Client: My target is an ATP-binding cassette domain-containing protein from Corynebacterium, possibly just one domain: PQHNAVDTSQTVRDLVQTAAWLHGYSRSEARSAASEAIALVHLSDNEGDRFSSLSGGMQRRAMVAVGIAHRPDVLILDEPTSGLDPNHRASLLNIIRRLSEKTSVIMSTHISSDIEPTDRVLFLDSGHIVADVRSEELERKYGSIDAAFGQLTAGVI

My starting minibinder is: MPRLEAELQAIARALHLGGGHFSPRQVAIMERIRAIVIEYRRRHGERYVRIGGAFSPEAERTLEEVERIAAEHPDIPPEFIDAARILLRL

In silico complex, binder last:
Amino acid sequence: PQHNAVDTSQTVRDLVQTAAWLHGYSRSEARSAASEAIALVHLSDNEGDRFSSLSGGMQRRAMVAVGIAHRPDVLILDEPTSGLDPNHRASLLNIIRRLSEKTSVIMSTHISSDIEPTDRVLFLDSGHIVADVRSEELERKYGSIDAAFGQLTAGVI
Amino acid sequence: MPRLEAELQAIARALHLGGGHFSPRQVAIMERIRAIVIEYRRRHGERYVRIGGAFSPEAERTLEEVERIAAEHPDIPPEFIDAARILLRL
């Protein structure tokens, strides 16, 4: 399957804990790291559920937990809300915002509503940064984030 | 060496992989895969994680090595291999 689709019979807990162990954590470290990561993505009530039984949005959140289980300094999210319905998109964005308080997060998106006024936005054109501004500045300069996207290429957070 | 094997089996059991009881050979193979993943992450920026991005050539080669080991040892739980696949694609 693709980057977003995983077919495993493991529970959420087992998947995240195994990922932490594969990063070099001891047994007790992996258990603790998994508990923290699962809580951070709001899946504590689902940790005993099979990954395959989760909704697509919840699976996306579980993948984030896998990625942060070893406590990286920087988390890069490539189109993280793509393909999610509005409720799951909102839930994931809230989680990403919370994570960004303690972890540096770089996010790419084609969706202007993923961007908050205080975000730093990098616009790329052919691999070059053509603008590097706060989102609220875009609204002031172009009238809306959508208008800014129309004048510029896709942004990165 | 018997203490290390016992510790590895306790780890595998605690992670609920394949019912929790693995032969010393199974544990050795699982640890070999772990070592491959650890080395890949050390070389390619364990401080950084990319989710949803393109699968790097180095990650592809590492995954191919893991898949080769998995094919040689079909008694390794597929769930363990799935976890490694997921992690290497980040």
């Amino acid at each position: 399957p693709q980057h977003n689709a995983v077919d495993t019979s493991q529970t959420v807990r087992d998947l995240v804990q195994t990922a932490a162990w594969l990063h070099g954590y001891s047994r007790s470290e992996a258990r603790s790291a998994a508990s923290e990561a699962i809580a951070l993505v709001h899946l504590s009530d689902n940790e005993g559920d099979r990954f395959s039984s989760l909704s697509g949005g919840m699976q996306r959140r579980a993948m984030v937990a896998v990625g942060i289980a070893h406590r990286p300094d920087v988390l890069i999210l490539d189109e993280p809300t793509s393909g999610l319905d509005p409720n799951h998109r909102a839930s994931l964005l809230n989680i990403i915002r919370r994570l960004s308080e303690k972890t540096s997060v770089i996010m790419s998106t084609h969706i202007s509503s993923d961007i908050e006024p205080t975000d730093r936005v990098l616009f790329l054109d052919s691999g070059h940064i053509v603008a590097d501004v706060r989102s609220e500045e875009l609204e002031r300069k172009y009238g809306s984030i959508d208008a800014a996207f129309g004048q510029l290429t896709a942004g990165v957070i | 060496m018997p203490r290390l094997e016992a510790e590895l089996q306790a780890i595998a059991r605690a992670l609920h992989l394949g019912g929790g009881h693995f032969s010393p050979r199974q544990v050795a193979i699982m640890e070999r895969i772990r070592a491959i993943v650890i080395e890949y992450r050390r070389r390619h920026g364990e401080r950084y994680v990319r989710i949803g991005g393109a699968f790097s050539p180095e990650a592809e080669r590492t995954l191919e090595e893991v898949e080769r080991i998995a094919a040689e040892h079909p008694d390794i739980p597929p769930e363990f291999i799935d976890a490694a696949r997921i992690l290497l694609r980040l």

How does it sit?

Consultant: The structures here are modelled, so every effect on binding is a prediction. The binder's strand, around Val49 and Ile51, pairs through backbone hydrogen bonds with the target's strand from Val74 to Asp78. The binder's first, second and fourth helices gather around the target helix carrying Thr18, Trp21, Leu22 and His23. This design is our initial template.

Client: Does the arginine 13 to leucine variant bind less well than the template?

Consultant: No, it is predicted to bind about as well. Neither side chain makes steady target contact from this spot in the first helix. Binder Glu31 gains a contact with target Trp21, but the template stays.

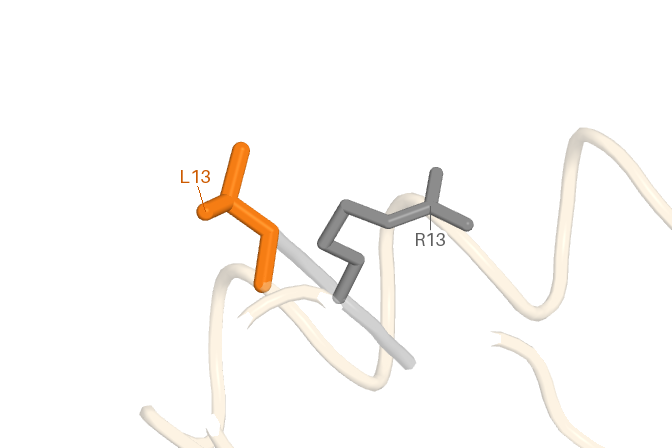
Arginine 13 to leucine, old binder overlaid on the new pose, with the old side chain gray, the new orange, and no target residue (otherwise blue) near enough to draw. Only one of the repeated predictions is pictured each time, with dashes for its possible hydrogen bonds; the discussion ignores those that don't recur across predictions.

Client: Explain whether histidine 16 to phenylalanine, valine 49 to proline and isoleucine 51 to proline together gain or lose affinity.

Consultant: They lose predicted affinity, and the model cannot place the variant reliably. In the template, binder His16 hydrogen-bonds to target Asp14, while Val49 and Ile51 pair with the target's strand. Proline lacks a backbone NH, so broken pairing is a plausible cause, though no mutation is isolated.

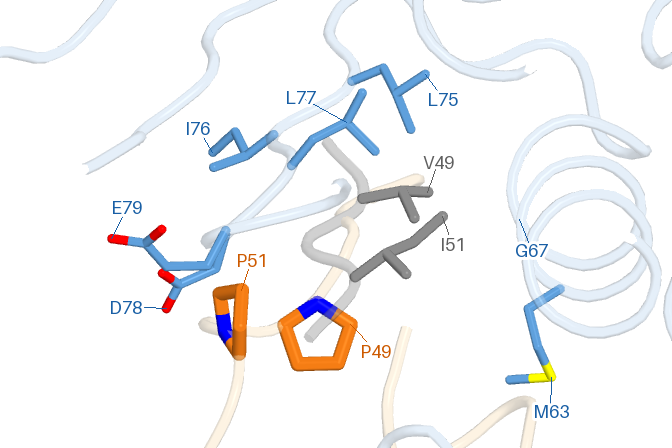
Valine 49 and isoleucine 51 to proline, overlaid on the earlier pose beside target Gly67 and Leu75 through Asp78.

Client: Do glutamate 31 to alanine, arginine 50 to leucine and glutamate 79 to tyrosine weaken or strengthen the association?

Consultant: They weaken it in the prediction, leaving the pose uncertain. Binder Glu31 has no steady contact in the template, Arg50 rests against target Ile76, and Glu79 hydrogen-bonds to target Ser9 and touches Gln10. Disturbing either of the last two might explain it.

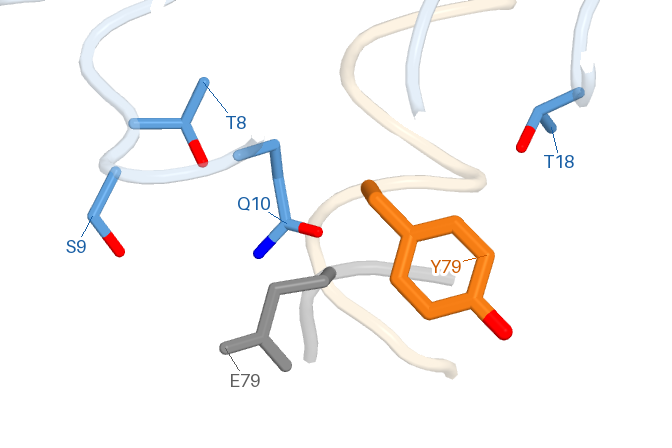
Glutamate 79 to tyrosine near target Thr8, Ser9, Gln10 and Thr18.

Client: In the model, does tyrosine 48 to valine tighten or loosen the complex?

Consultant: It tightens the modelled complex. On the binder's strand, tyrosine touches target Val74, whereas valine reaches both Val74 and Ile76. Its branched, nonpolar side chain favors strands and probably fits these aliphatic neighbors better. This becomes the template.

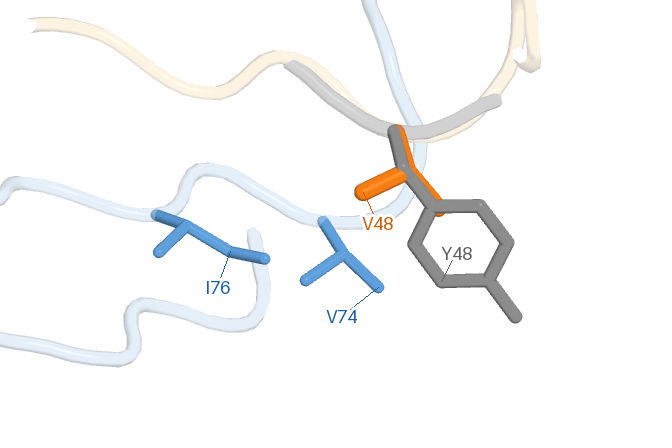
Tyrosine 48 to valine beside target Val74 and Ile76.

Client: What's glutamate 31 to aspartate likely to do to binding?

Consultant: Likely nothing much. In this template, the second helix's Glu31 leans on target Trp21, and the shorter aspartate loses that contact. Binder Glu79, Phe80 and Asp82 also shed contacts, so the flat result is not readily explained. We keep the template.

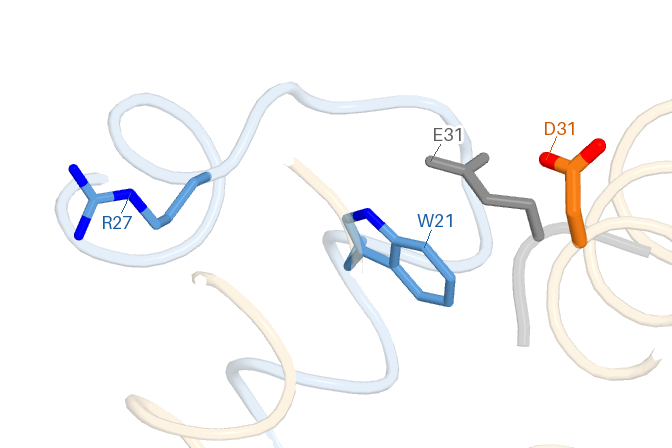
Glutamate 31 to aspartate near target Trp21 and Arg27.

Client: I need a binder at least as good as the template. Does arginine 13 to lysine, with glutamate 46 to glutamine and isoleucine 86 to leucine, clear that bar?

Consultant: No, it is predicted to fall short, without a dependable pose. In the template, binder Arg13 lies near the like-charged target Arg31, Glu46 makes a backbone hydrogen bond with target His70, and Ile86 nestles against target Val6, Leu15 and Met63. Leucine's different branching might fit that patch poorly, but the three mutations cannot be separated.

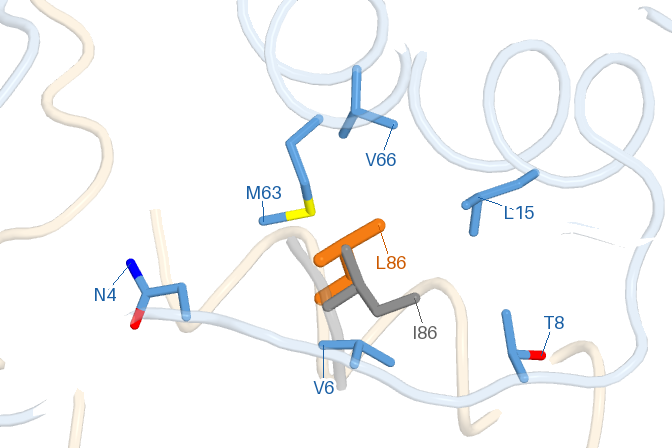
Isoleucine 86 to leucine near target Val6, Leu15, Met63 and Val66.

Client: Does the valine 49 to serine variant bind less well?

Consultant: No, it is predicted to bind better. Serine keeps the strand pairing and the contacts with target Gly67 and Pro72. It gives up Leu75 but hydrogen-bonds to target His70 and the Gly67 backbone. A small hydroxyl seems to satisfy polar groups that valine cannot. This is the new template.

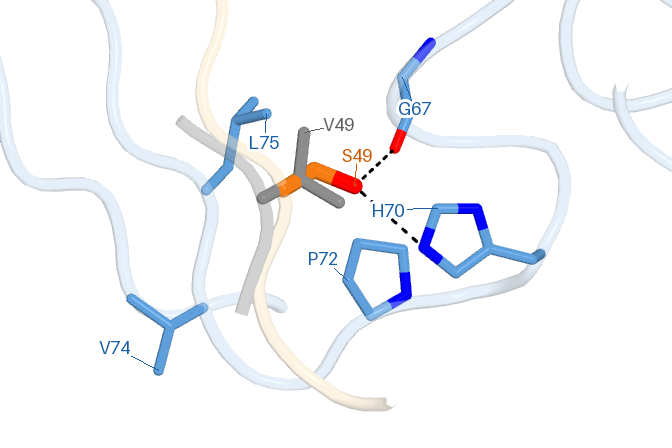
Valine 49 to serine among target Gly67, His70, Pro72, Val74 and Leu75.

Client: Does affinity rise or fall with alanine 10 to aspartate, isoleucine 51 to methionine and glutamate 79 to threonine?

Consultant: Predicted affinity falls. Binder Asp10 meets target Arg27, which alanine only grazes, and Thr79 retains glutamate's contacts with target Gln10. Met51 keeps the pairing and touches target Met63, Val64 and Leu77, but loses Leu75. Flexible methionine may fill this hydrophobic site less snugly, though its share of the blame is unknown.

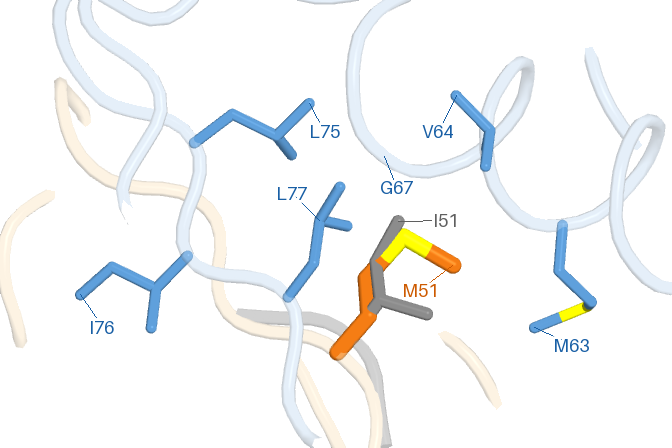
Isoleucine 51 to methionine among target Met63, Val64, Leu75 and Leu77.

Client: Do isoleucine 38 to valine and serine 49 to aspartate weaken or strengthen the association?

Consultant: They are predicted to weaken it greatly, and no trustworthy pose emerges. Binder Ile38 normally lies against target His23 and Gly24, and valine merely trims it. Aspartate puts a charge where Ser49 tucks against target Gly67 and Pro72. Burying that charge is my suspect, but only by inference.

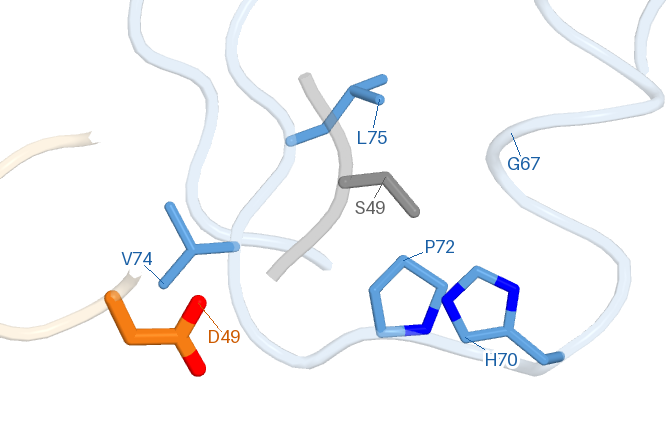
Serine 49 to aspartate, overlaid on the earlier pose near target Gly67, His70 and Pro72.

Client: Does alanine 83 to serine tighten or loosen the modelled complex?

Consultant: It tightens it in the model. In the binder's fourth helix, serine keeps alanine's contact with target Thr18 and adds a hydrogen bond to Gln10. Other contacts come and go, but that extra bond for little bulk plausibly explains the gain. It becomes the template.

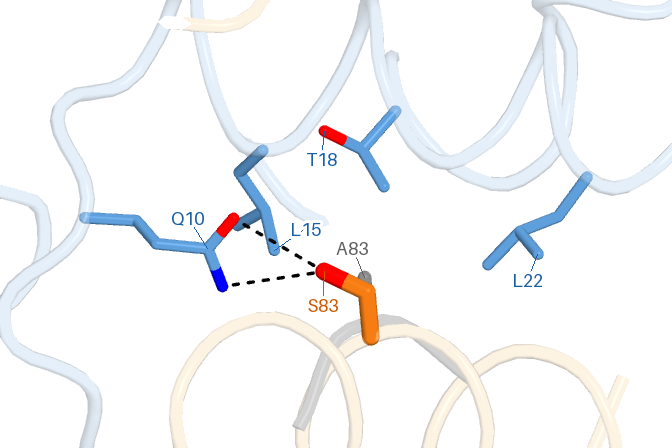
Alanine 83 to serine near target Gln10, Leu15, Thr18 and Leu22.

Client: What's alanine 54 to proline likely to do?

Consultant: Likely little to binding. This binder loop position has no lasting target contact with either residue, and apparently tolerates proline's rigidity. The template stands.

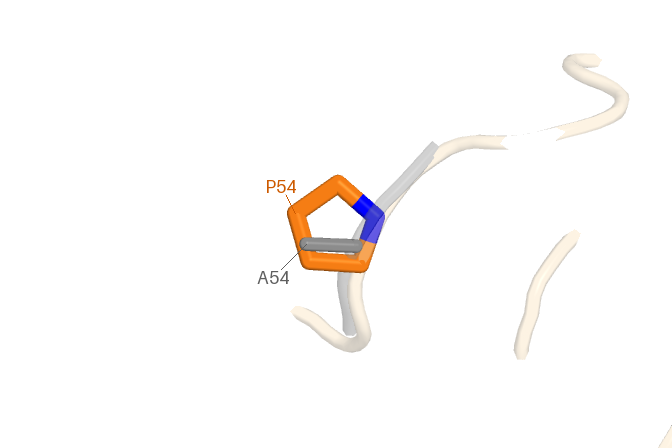
Alanine 54 to proline, with no target residue near enough to draw.

Client: Does leucine 15 to glutamate with histidine 16 to phenylalanine at least match the template?

Consultant: Yes, and it is predicted to surpass it. Binder Leu15 touches target Gln17, Thr18 and Trp21, whereas Glu15 lies against target Arg27, an opposite charge. His16 only brushes target Asp14, while Phe16 settles against Trp21. Aromatic packing and charge complementarity could both contribute. Both mutations carry forward.

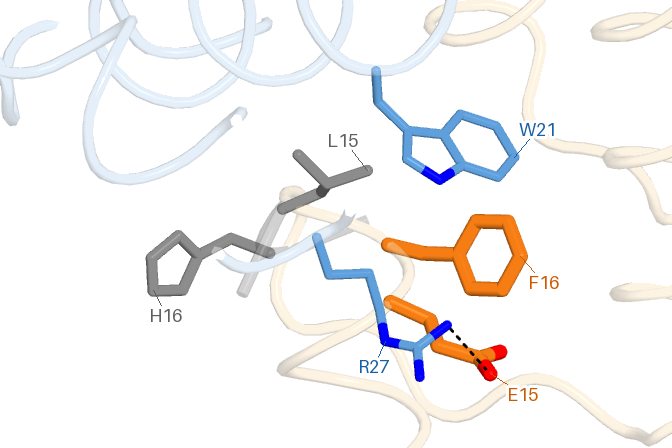
Leucine 15 to glutamate and histidine 16 to phenylalanine near target Trp21 and Arg27, old binder overlaid on the new pose.

Client: Does the alanine 84 to valine variant bind less well?

Consultant: No, about as well by prediction. In the binder's fourth helix, valine packs against target Leu22, which alanine scarcely reaches. The added contact brings no clear benefit, so the template keeps alanine.

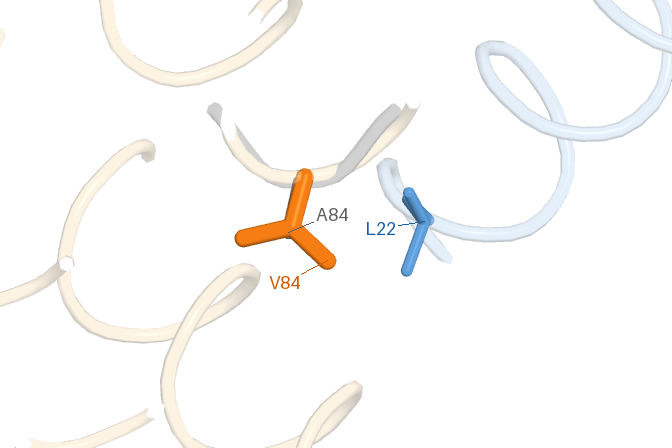
Alanine 84 to valine beside target Leu22.

Client: Explain whether isoleucine 38 to valine, phenylalanine 55 to methionine and leucine 87 to valine gain or lose affinity.

Consultant: Together they gain predicted affinity. Binder Val38 keeps target His23 and Gly24 and adds Leu22. Val87 preserves leucine's contacts with target Ala19, Leu22 and His23, while loop position 55 stays off the interface. Smaller side chains may let the helices settle closer, since binder Val37 and Arg41 also gain contacts. All three enter the template, and Val38's tolerance here strengthens my suspicion of Asp49.

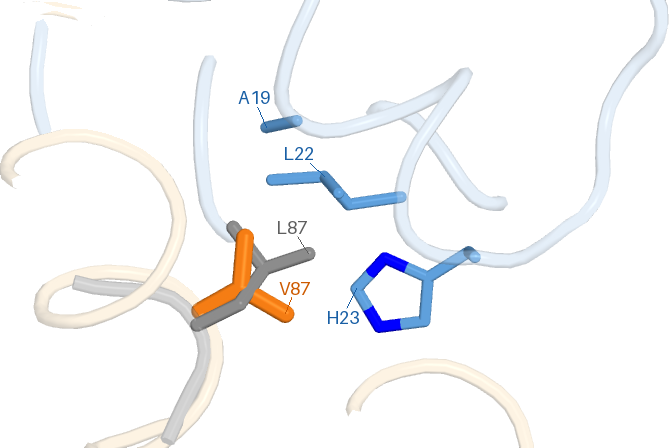
Leucine 87 to valine against target Ala19, Leu22 and His23.

Client: Do alanine 12 to valine and alanine 84 to tyrosine weaken or strengthen the association?

Consultant: They weaken it sharply in the prediction. Binder Val12 loses alanine's glancing contact with target Arg27, and Tyr84 presses on target Leu22. Binder Gly18, Ser49 and Glu79 lose hydrogen bonds to target Asp14, His70 and Gln10, respectively. Valine fits at 84, so tyrosine's bulk may shift the binder, although Val12 could contribute.

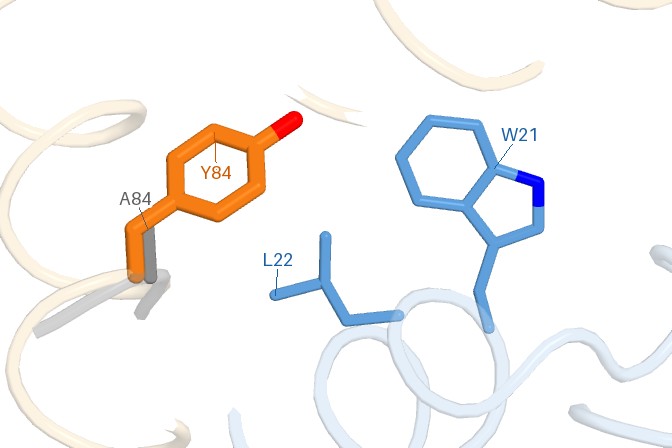
Alanine 84 to tyrosine near target Trp21 and Leu22.

Client: Which design comes out best overall?

Consultant: The template carrying Glu15, Phe16, Val38, Val48, Ser49, Met55, Ser83 and Val87. It is predicted to bind far better than the start, with a confidently modelled interface: MPRLEAELQAIARAEFLGGGHFSPRQVAIMERIRAIVVEYRRRHGERVSRIGGAMSPEAERTLEEVERIAAEHPDIPPEFIDSARIVLRL

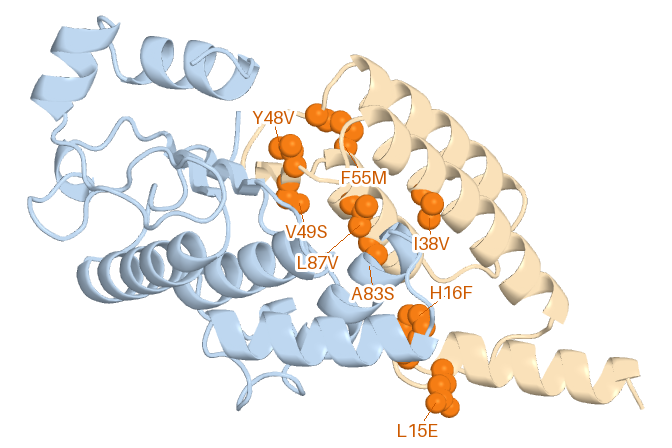
The final complex, target pale blue and binder pale orange, with side chains that differ from the start as orange spheres.

Client: What does this target want from a binder?

Consultant: The predictions favor an intact binder strand paired with target Val74 through Asp78, with valine at 48, a small hydroxyl at 49 and branched, hydrophobic isoleucine at 51. Against the target helix, they favor aromatic Phe16 and Phe80 around Trp21, compact valines at 38 and 87 near Leu22 and His23, and Ser83 bonding to target Gln10. Binder Arg34, bonded to the target backbone, and Arg47, salt-bridged to target Asp73, persist but are untested.

The predictions argue against strand prolines, a charge at 49 and a bulky ring at 84, though each appears only alongside other mutations.